User: The target is a helix-turn-helix protein from Pseudomonadota.

Target sequence: MTPLQYQKKLRLLEARRMIPAQGMKVGSAAYATDYESPSQFSREYARMFGLPPKQDATTGSLALEDDVVKPRG

Starting antibody Fv, numbered sequentially along each chain: VH: EVQLQESGPSLVKPSQTLSLTCSVTGDSITRRLWSWIRKFPGNKLEYMGYIDPDGDTYYHPSLKSRISITRDTSKNQYYLQLNSVTTEDTATYYCARYSLMYWGQGTSVTVSS VL: DIVLTQSPATLSVTPGDSVSLSCRASQSVGLFLHWYQQKSHESPRLLIKYARFRESGIPSRFSGSGSGTDFTLSINSVETEDFGMYFCQQSRSLPWTFGGGTKLEIK

Co-folded model of the target and the binder:
């Protein structure tokens, strides 16, 4: 995983937390993490987590782990 | 380039309403979340809240009874109202994009008789 | 609210010195800790996002480290334009909170 990919993962993890924990709408989470469009955000989110944001949020109350993701050296 | 500029009065009397405007250029306020932050004397920073693309808001719990953040999309402006101010509301007020990457220059507000 | 405690309150240094600024959180913020610089009469400037990633245009002499509750901003070979206030900020939980700042001043 490149440093750029790792930073992108952290942005997506932050956004994933915003939706269930703060009740933030999916489009707002995209913009809160500085994506240019909700469409781009949704594609990158699904690639990272296996589900689009809307579906991920509706699979129940996710107890998202407070992961400290180690950078690859 | 995104630029933000605060405007409003520099002096407000206690018990009155503080009203500030943030004018945004280089970005549409309907495509981002927009924040207000203030810095007290002594360098204490406080995140006050945000407004989202749909006009929905988040407010700091300690301010929730007195704060209002609104917008006018036709002017590309968003606004802060803080009701019933006291001298403890004396601060420099900043508008900023939610990610806190872009900040206005700040406007100094003194609450005094 | 997550409290961020910065130390020291003031660092007095000569240009060319290397320094470390500390930020400690009252509970874990993971990597959701960010560093800002604020010079006199200016607005804050984002330096480091997610504890360790320099923003575009930030000189390589700035670096960040840490996770969880204990974070460090390091400046290798301080330059004259580096003097000012430094703040940490967490984005783990609303409300976002800031540290009380460290003033970096010329000796």
């Amino acid at each position: 995983m490149t440093p750029l990919q790792y930073q992108k993962k952290l942005r997506l993890l932050e956004a994933r937390r915003m939706i269930p924990a703060q009740g933030m709408k999916v489009g707002s989470a995209a913009y809160a993490t500085d994506y240019e469009s909700p469409s781009q955000f949704s594609r990158e989110y699904a690639r990272m987590f296996g589900l689009p944001p809307k579906q991920d949020a509706t699979t129940g109350s996710l107890a998202l782990e407070d992961d400290v993701v180690k950078p690859r050296g | 380039e995104v630029q933000l500029q605060e405007s409003g009065p520099s002096l407000v009397k206690p018990s009155q309403t503080l009203s500030l405007t943030c004018s945004v250029t280089g970005d549409s306020i309907t495509r981002r979340l927009w924040s207000w932050i203030r810095k007290f004397p002594g360098n204490k920073l406080e995140y006050m809240g945000y407004i989202d693309p749909d006009g929905d808001t988040y407010y700091h719990p300690s301010l929730k009874s007195r704060i209002s953040i609104t917008r006018d999309t036709s002017k590309n402006q968003y606004y802060l109202q803080l009701n019933s101010v006291t001298t403890e509301d004396t601060a420099t007020y900043y508008c900023a994009r939610y990610s806190l990457m872009y900040w206005g220059q700040g406007t100094s507000v003194t609450v005094s008789s | 609210d997550i409290v961020l405690t910065q130390s020291p309150a003031t660092l007095s240094v000569t240009p060319g010195d290397s320094v470390s600024l500390s930020c400690r959180a009252s509970q874990s913020v993971g990597l959701f800790l960010h560093w800002y610089q604020q010079k006199s009469h200016e607005s804050p400037r984002l330096l480091i996002k997610y504890a360790r990633f320099r923003e575009s245009g930030i000189p390589s002499r700035f670096s960040g480290s840490g996770s969880g509750t204990d974070f460090t901003l390091s400046i290798n070979s301080v330059e004259t334009e580096d003097f000012g206030m430094y703040f940490c900020q967490q984005s783990r939980s609303l409300p976002w909170t800031f540290g009380g700042g460290t003033k970096l001043e010329i000796k």

Model: All structures and binding changes here come from a model's predictions for each variant, not from measurements.

User: In the first round, does light Y50F do anything to binding at all?

Model: Yes, it is predicted to weaken it. Light Tyr50, in CDR-L2, rests against the target's Leu10, Arg11 and Glu14 and hydrogen-bonds to Glu14. Phenylalanine keeps the packing but lacks the hydroxyl, so the lost bond is the likely cost.

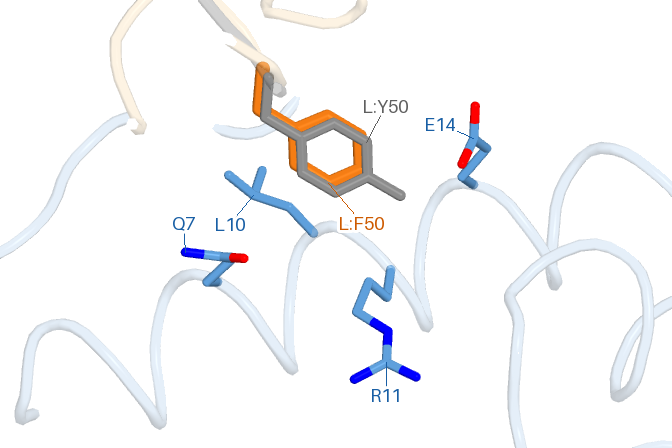
Light Y50F beside target Leu10, Arg11 and Glu14, with the old side chain gray, the new one orange and the target's residues blue. Throughout, dashed lines are the polar contacts of just the one model drawn; the text follows the consensus of the predictions, so the two can differ.

User: Does heavy Y50V + light R52K weaken or strengthen binding?

Model: It greatly weakens predicted binding. Heavy Tyr50 in CDR-H2 lies against target Met24, while light Arg52 in CDR-L2 has no consistent contact. Valine may be too short to reach the methionine, but the variant cannot be placed reliably, and neither mutation is tested alone.

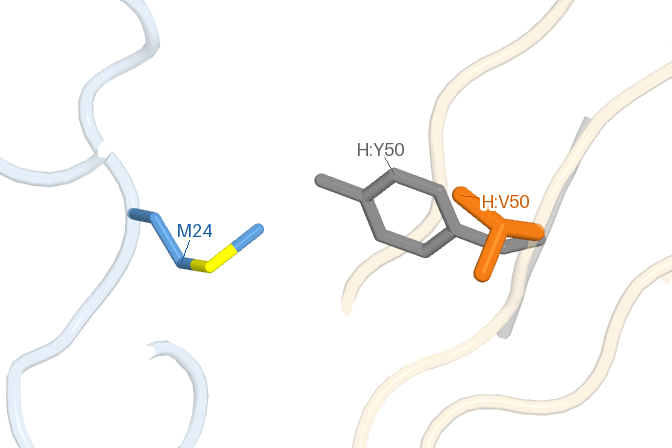
Heavy Y50V near target Met24, with the variant laid onto the earlier design's pose.

User: Does light L31Y hurt binding?

Model: No, modelled binding is essentially unchanged. This CDR-L1 side chain keeps target Leu10 and trades Val68 for Pro71, while light Phe53 loses its own contact with Leu10. The changes seem to balance, and the starting design remains the baseline.

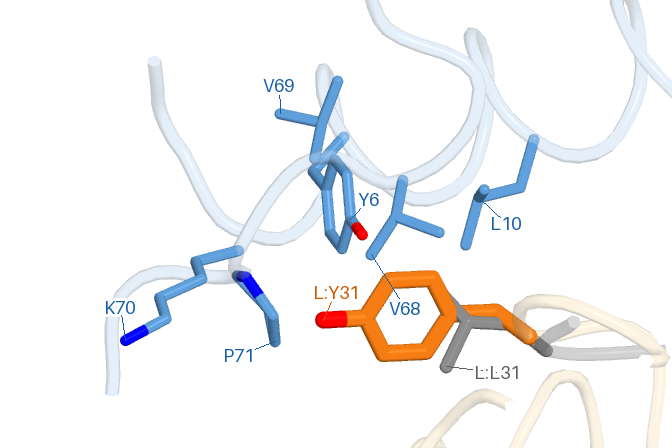
Light L31Y with target Leu10, Val68 and Pro71.

User: Is heavy Y98A + light G30K likely to be harmful?

Model: Yes, likely harmful. Heavy Tyr98 in CDR-H3 sits against target Met18 and Ala32, and light Gly30 in CDR-L1 just grazes Asp66. Alanine removes a ring and lysine adds bulk and charge, but with the binding mode uncertain, either could be responsible.

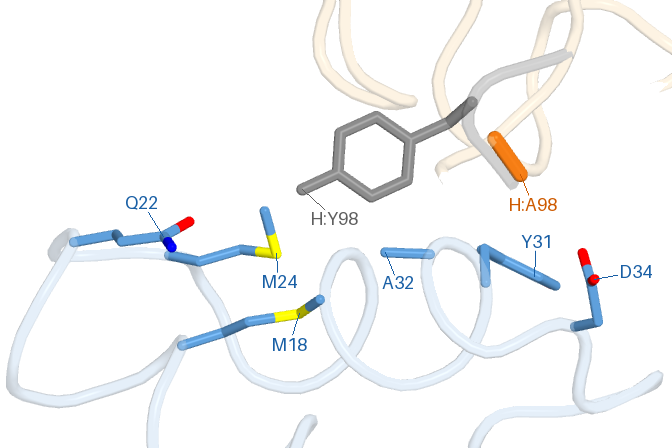
Heavy Y98A near target Met18 and Ala32, with the variant laid onto the earlier design's pose.

User: Does light S28K do anything to binding?

Model: Not really, it is predicted to be neutral. Neither serine nor lysine at this CDR-L1 position keeps a contact with the target, so the added charge apparently finds no partner.

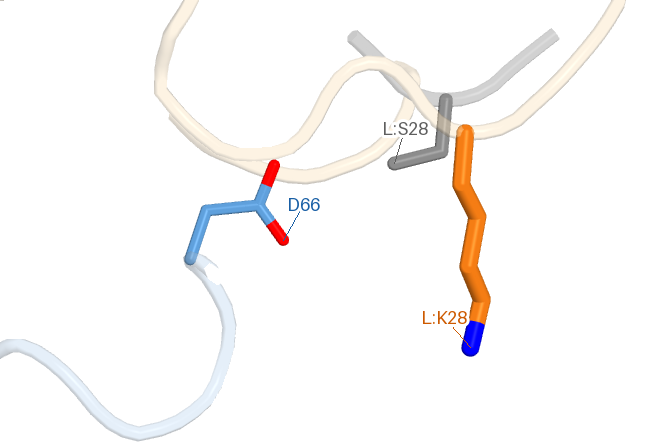
Light S28K with target Asp66.

User: Does heavy P53D + light R52M weaken or strengthen binding?

Model: It strengthens predicted binding, and the pair becomes the baseline. In CDR-H2, heavy Asp53 keeps proline's contact with target Tyr31 and adds packing and a hydrogen bond to Ser28, although heavy Asp52 gives up its bond to that serine. Light Met52 brushes target Tyr6, where arginine made no lasting contact. Either mutation could supply the gain.

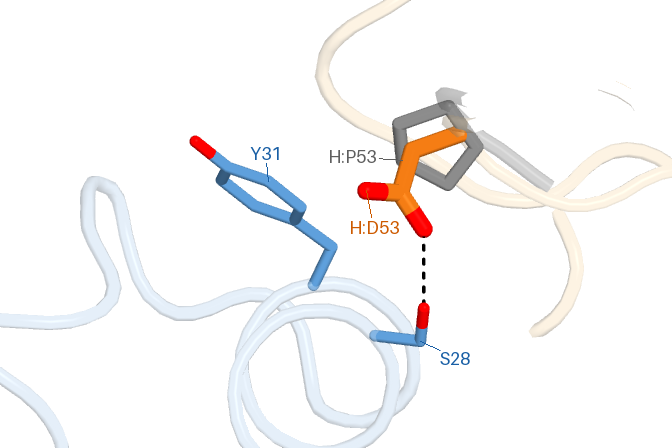
Heavy P53D with target Ser28 and Tyr31.

User: Does heavy L33F hurt binding?

Model: Yes, it hurts computed binding badly. Heavy Leu33 in CDR-H1 nestles among target Met24, Ser28, Tyr31 and Ala32. With phenylalanine, no dependable arrangement of the complex emerges. The rigid ring probably fits poorly in the space leucine fills, so being hydrophobic is not enough.

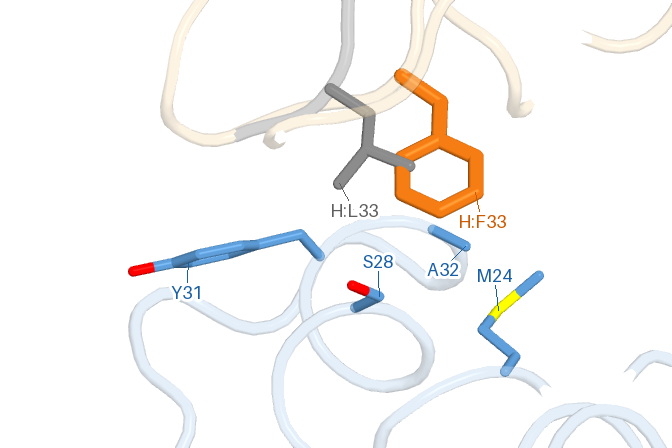
Heavy L33F among target Met24, Ser28, Tyr31 and Ala32.

User: Is heavy R31E likely to be harmful?

Model: No, likely neutral. Arginine and glutamate at this CDR-H1 position both lean on target Tyr31. That contact probably uses the side chain's carbon stem, which would explain why reversing the charge matters little.

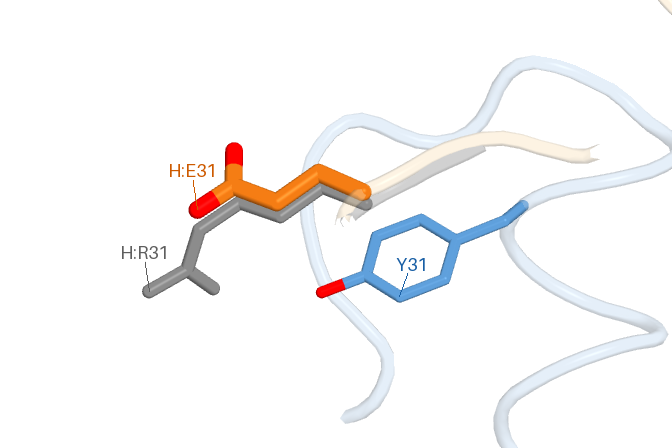
Heavy R31E beside target Tyr31.

User: Does heavy Y98Q + light Y50N do anything to binding?

Model: Yes, the prediction is weaker binding. Heavy Gln98 exchanges tyrosine's contacts with target Met18, Ala32 and Gln22 for packing on Tyr31 and hydrogen bonds to its backbone and to Asp34. Nearby heavy-chain contacts also shuffle. Light Asn50 loses both the ring's packing and the bond to target Glu14. Given Y50F, that loss is a plausible cause, though it is not isolated here.

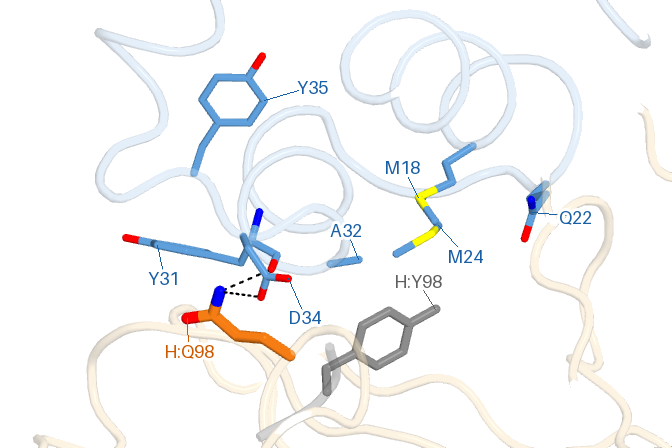
Heavy Y98Q with target Met18, Gln22, Tyr31, Ala32 and Asp34.

User: Does heavy L33T + heavy Y98G weaken or strengthen binding?

Model: It sharply weakens modelled binding. Both original side chains touch target Ala32, with Leu33 also covering Met24, Ser28 and Tyr31, and Tyr98 reaching Met18 and Gln22. Shrinking both may hollow out this patch, although the variant's position on the target is unresolved.

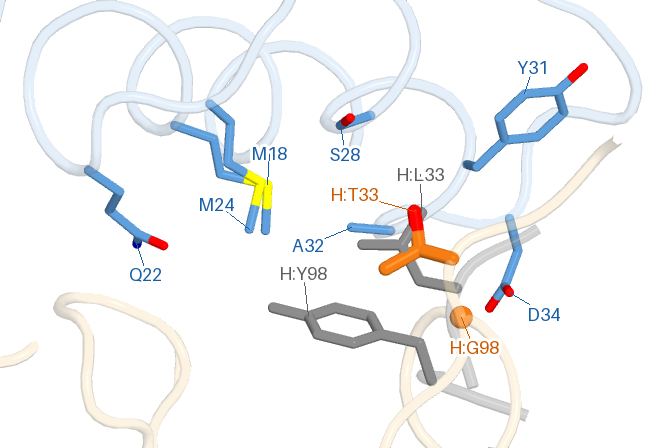
Heavy L33T + heavy Y98G with target Met18, Met24, Tyr31 and Ala32.

User: Does heavy L33I + light F53I hurt binding?

Model: Yes, it is predicted to hurt severely, leaving no trustworthy model of the complex. Isoleucine matches leucine's size but branches nearer the backbone, which may not suit the site around target Ala32. In CDR-L2, it replaces a ring spread over target Tyr6, Gln7 and Leu10. The two effects cannot be separated.

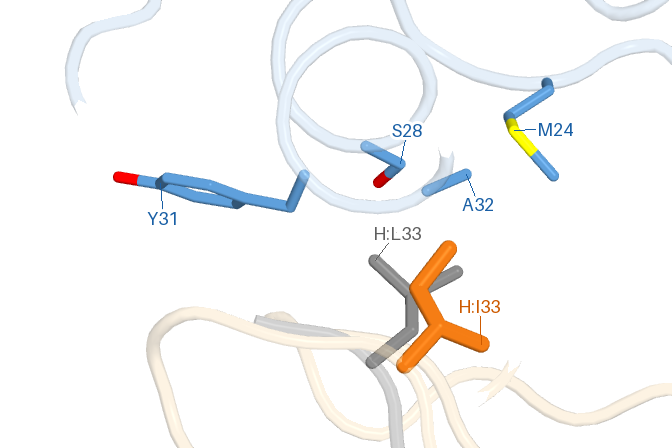
Heavy L33I among target Met24, Ser28, Tyr31 and Ala32.

User: Is heavy T30I + light S91T likely to be harmful?

Model: No, likely neutral, so the baseline stands. Heavy position 30 in CDR-H1 only skims target Tyr31 with either residue. In CDR-L3, light Thr91 retains serine's hydroxyl and its hydrogen bond to target Glu14, apparently with room for the extra methyl.

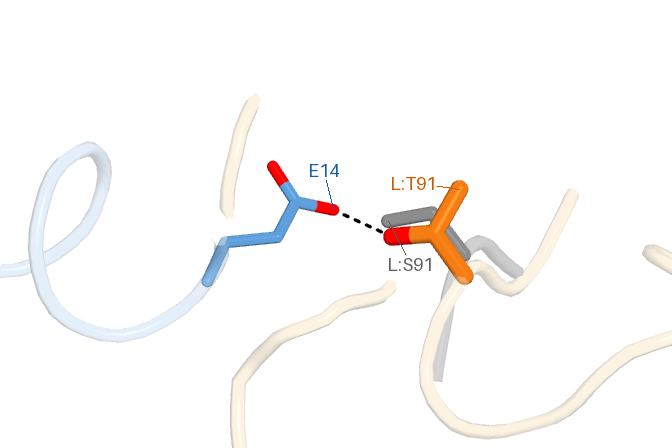
Light S91T beside target Glu14.

User: Does heavy Y50R + light S93Q do anything to binding?

Model: Yes, it lowers predicted affinity. Heavy Arg50 hydrogen-bonds to target Gln22, which tyrosine only brushes in this baseline, but heavy Asp52 loses its salt bridge to target Lys25. Light Gln93 in CDR-L3 also drops serine's faint contact with Arg17. The new bond may not repay those losses.

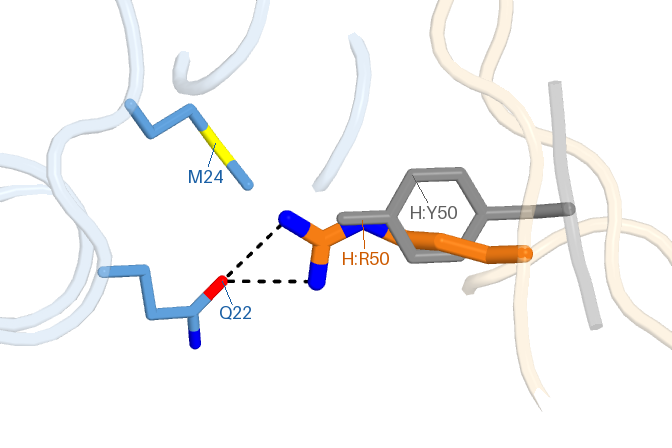
Heavy Y50R with target Gln22 and Met24.

User: Does light F32Y + light F53Q weaken or strengthen binding?

Model: It is expected to weaken it greatly. Light Phe32 in CDR-L1 lies against target Glu14 and Arg17, and light Phe53 covers Tyr6, Gln7 and Leu10. Both mutations add polarity where plain rings pack, but the model cannot settle on a placement, so the cause stays open.

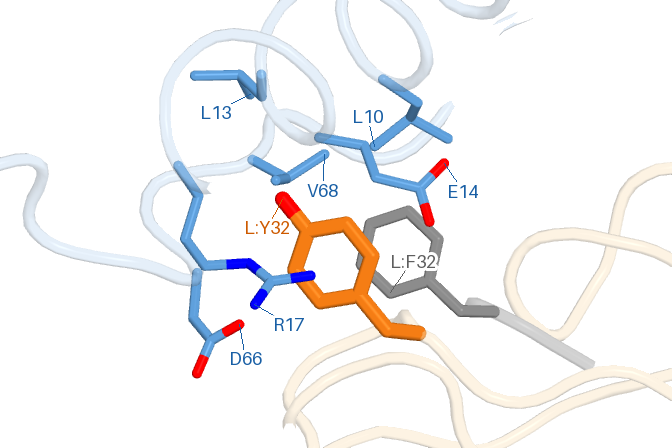
Light F32Y with target Leu13, Glu14 and Arg17.

User: Does light S91E hurt binding?

Model: Yes, it hurts predicted binding. Serine donates a hydrogen bond to target Glu14, whereas glutamate presses a second negative charge against it. Repulsion and the missing bond probably both count, which fits the tolerance for threonine.

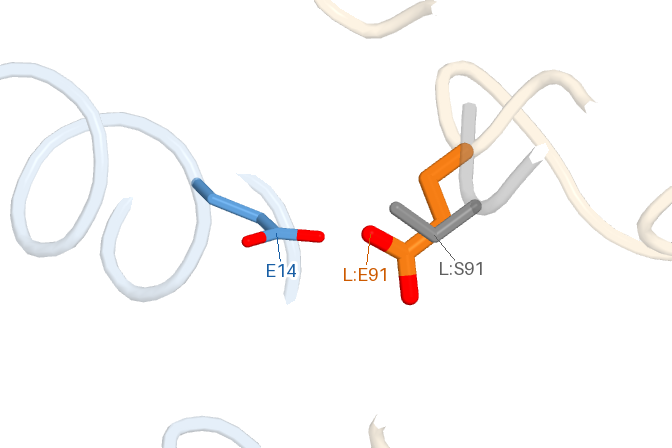
Light S91E beside target Glu14.

User: Is heavy D52E + light Y50D likely to be harmful?

Model: Yes, likely very harmful. Heavy Glu52 keeps the salt bridge to target Lys25 and adds a hydrogen bond to Ser28. Light Asp50, however, gives up tyrosine's packing and hydrogen bond and sets a negative charge near target Glu14, which also loses its bond to light Ser91. The contacts point toward the light mutation, without isolating it.

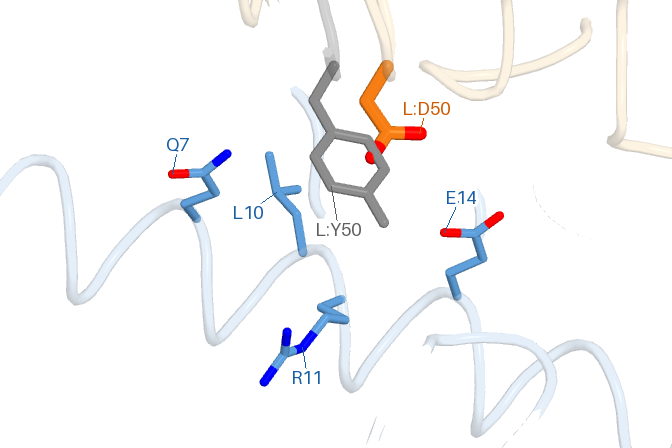
Light Y50D with target Leu10, Arg11 and Glu14.

User: Does light G30F do anything to binding?

Model: Yes, it strengthens computed binding and joins the baseline. Glycine has no steady contact here, while phenylalanine reaches target Leu10. Covering more of that hydrophobic side chain is the probable benefit.

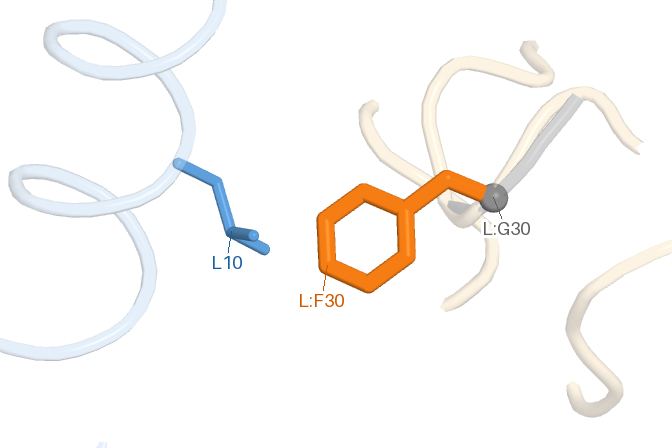
Light G30F beside target Leu10.

User: Does heavy Y98N + light R92Y weaken or strengthen binding?

Model: It strengthens predicted binding, and both mutations are kept. In CDR-L3, light Tyr92 preserves the packing and backbone hydrogen bond with target Arg17, removes a positive charge beside it, and adds a backbone bond with Gln22. Heavy Asn98 trades target Met18 and Ala32 for Tyr31, and CDR-H1 contacts shift. Relieved repulsion may help, but neither mutation can take sole credit. Evidently heavy position 98 can do without a ring in this combination.

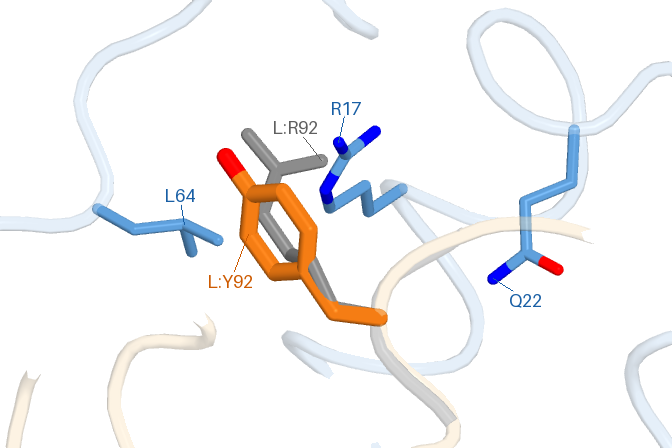
Light R92Y with target Arg17, Gln22 and Leu64, with the old binder laid onto the new pose.

User: Which design comes out best, and what does this target want from a binder?

Model: The best carries heavy P53D + heavy Y98N + light G30F + light R52M + light R92Y. It is predicted to bind far better than the start, with a confidently modelled interface.

Final sequence: VH: EVQLQESGPSLVKPSQTLSLTCSVTGDSITRRLWSWIRKFPGNKLEYMGYIDDDGDTYYHPSLKSRISITRDTSKNQYYLQLNSVTTEDTATYYCARNSLMYWGQGTSVTVSS VL: DIVLTQSPATLSVTPGDSVSLSCRASQSVFLFLHWYQQKSHESPRLLIKYAMFRESGIPSRFSGSGSGTDFTLSINSVETEDFGMYFCQQSYSLPWTFGGGTKLEIK

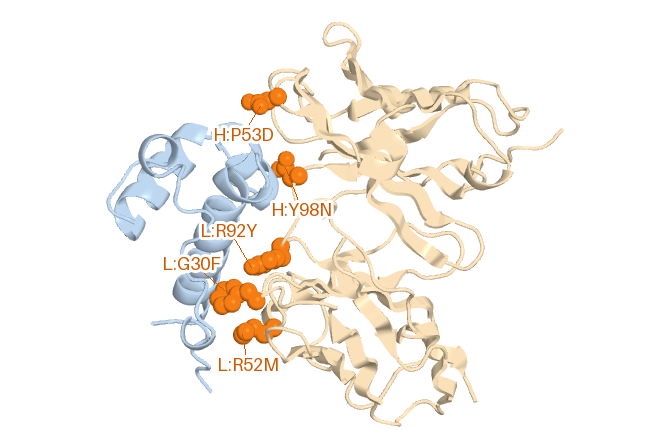
The whole final complex, with the target pale blue, the binder pale orange and side chains that differ from the start as orange spheres.

On the light chain, the predictions favor hydroxyl groups for target Glu14, from Tyr50 and from serine or threonine at 91. They also favor rings around target Leu10, most clearly Phe30. Light Phe32 and Phe53 look worth keeping, and uncharged Tyr92 appears to suit target Arg17, though that evidence comes from paired mutations.

On the heavy chain, they favor Leu33 against target Ser28 and Ala32 and, less certainly, Tyr50 against Met24. Heavy Asp52, Asp54 and Asp56 pair with target Lys25, Arg32 with Glu36, and Ser99 with Asp34, although no round isolates their worth. Heavy Asp53 and Asn98 rest on target Tyr31, while light 28 and 31 and heavy 30 and 31 tolerate the changes tried.

The predictions argue against placing an acid beside target Glu14, removing the hydroxyls that bond to it, or forcing a bulky ring into heavy position 33.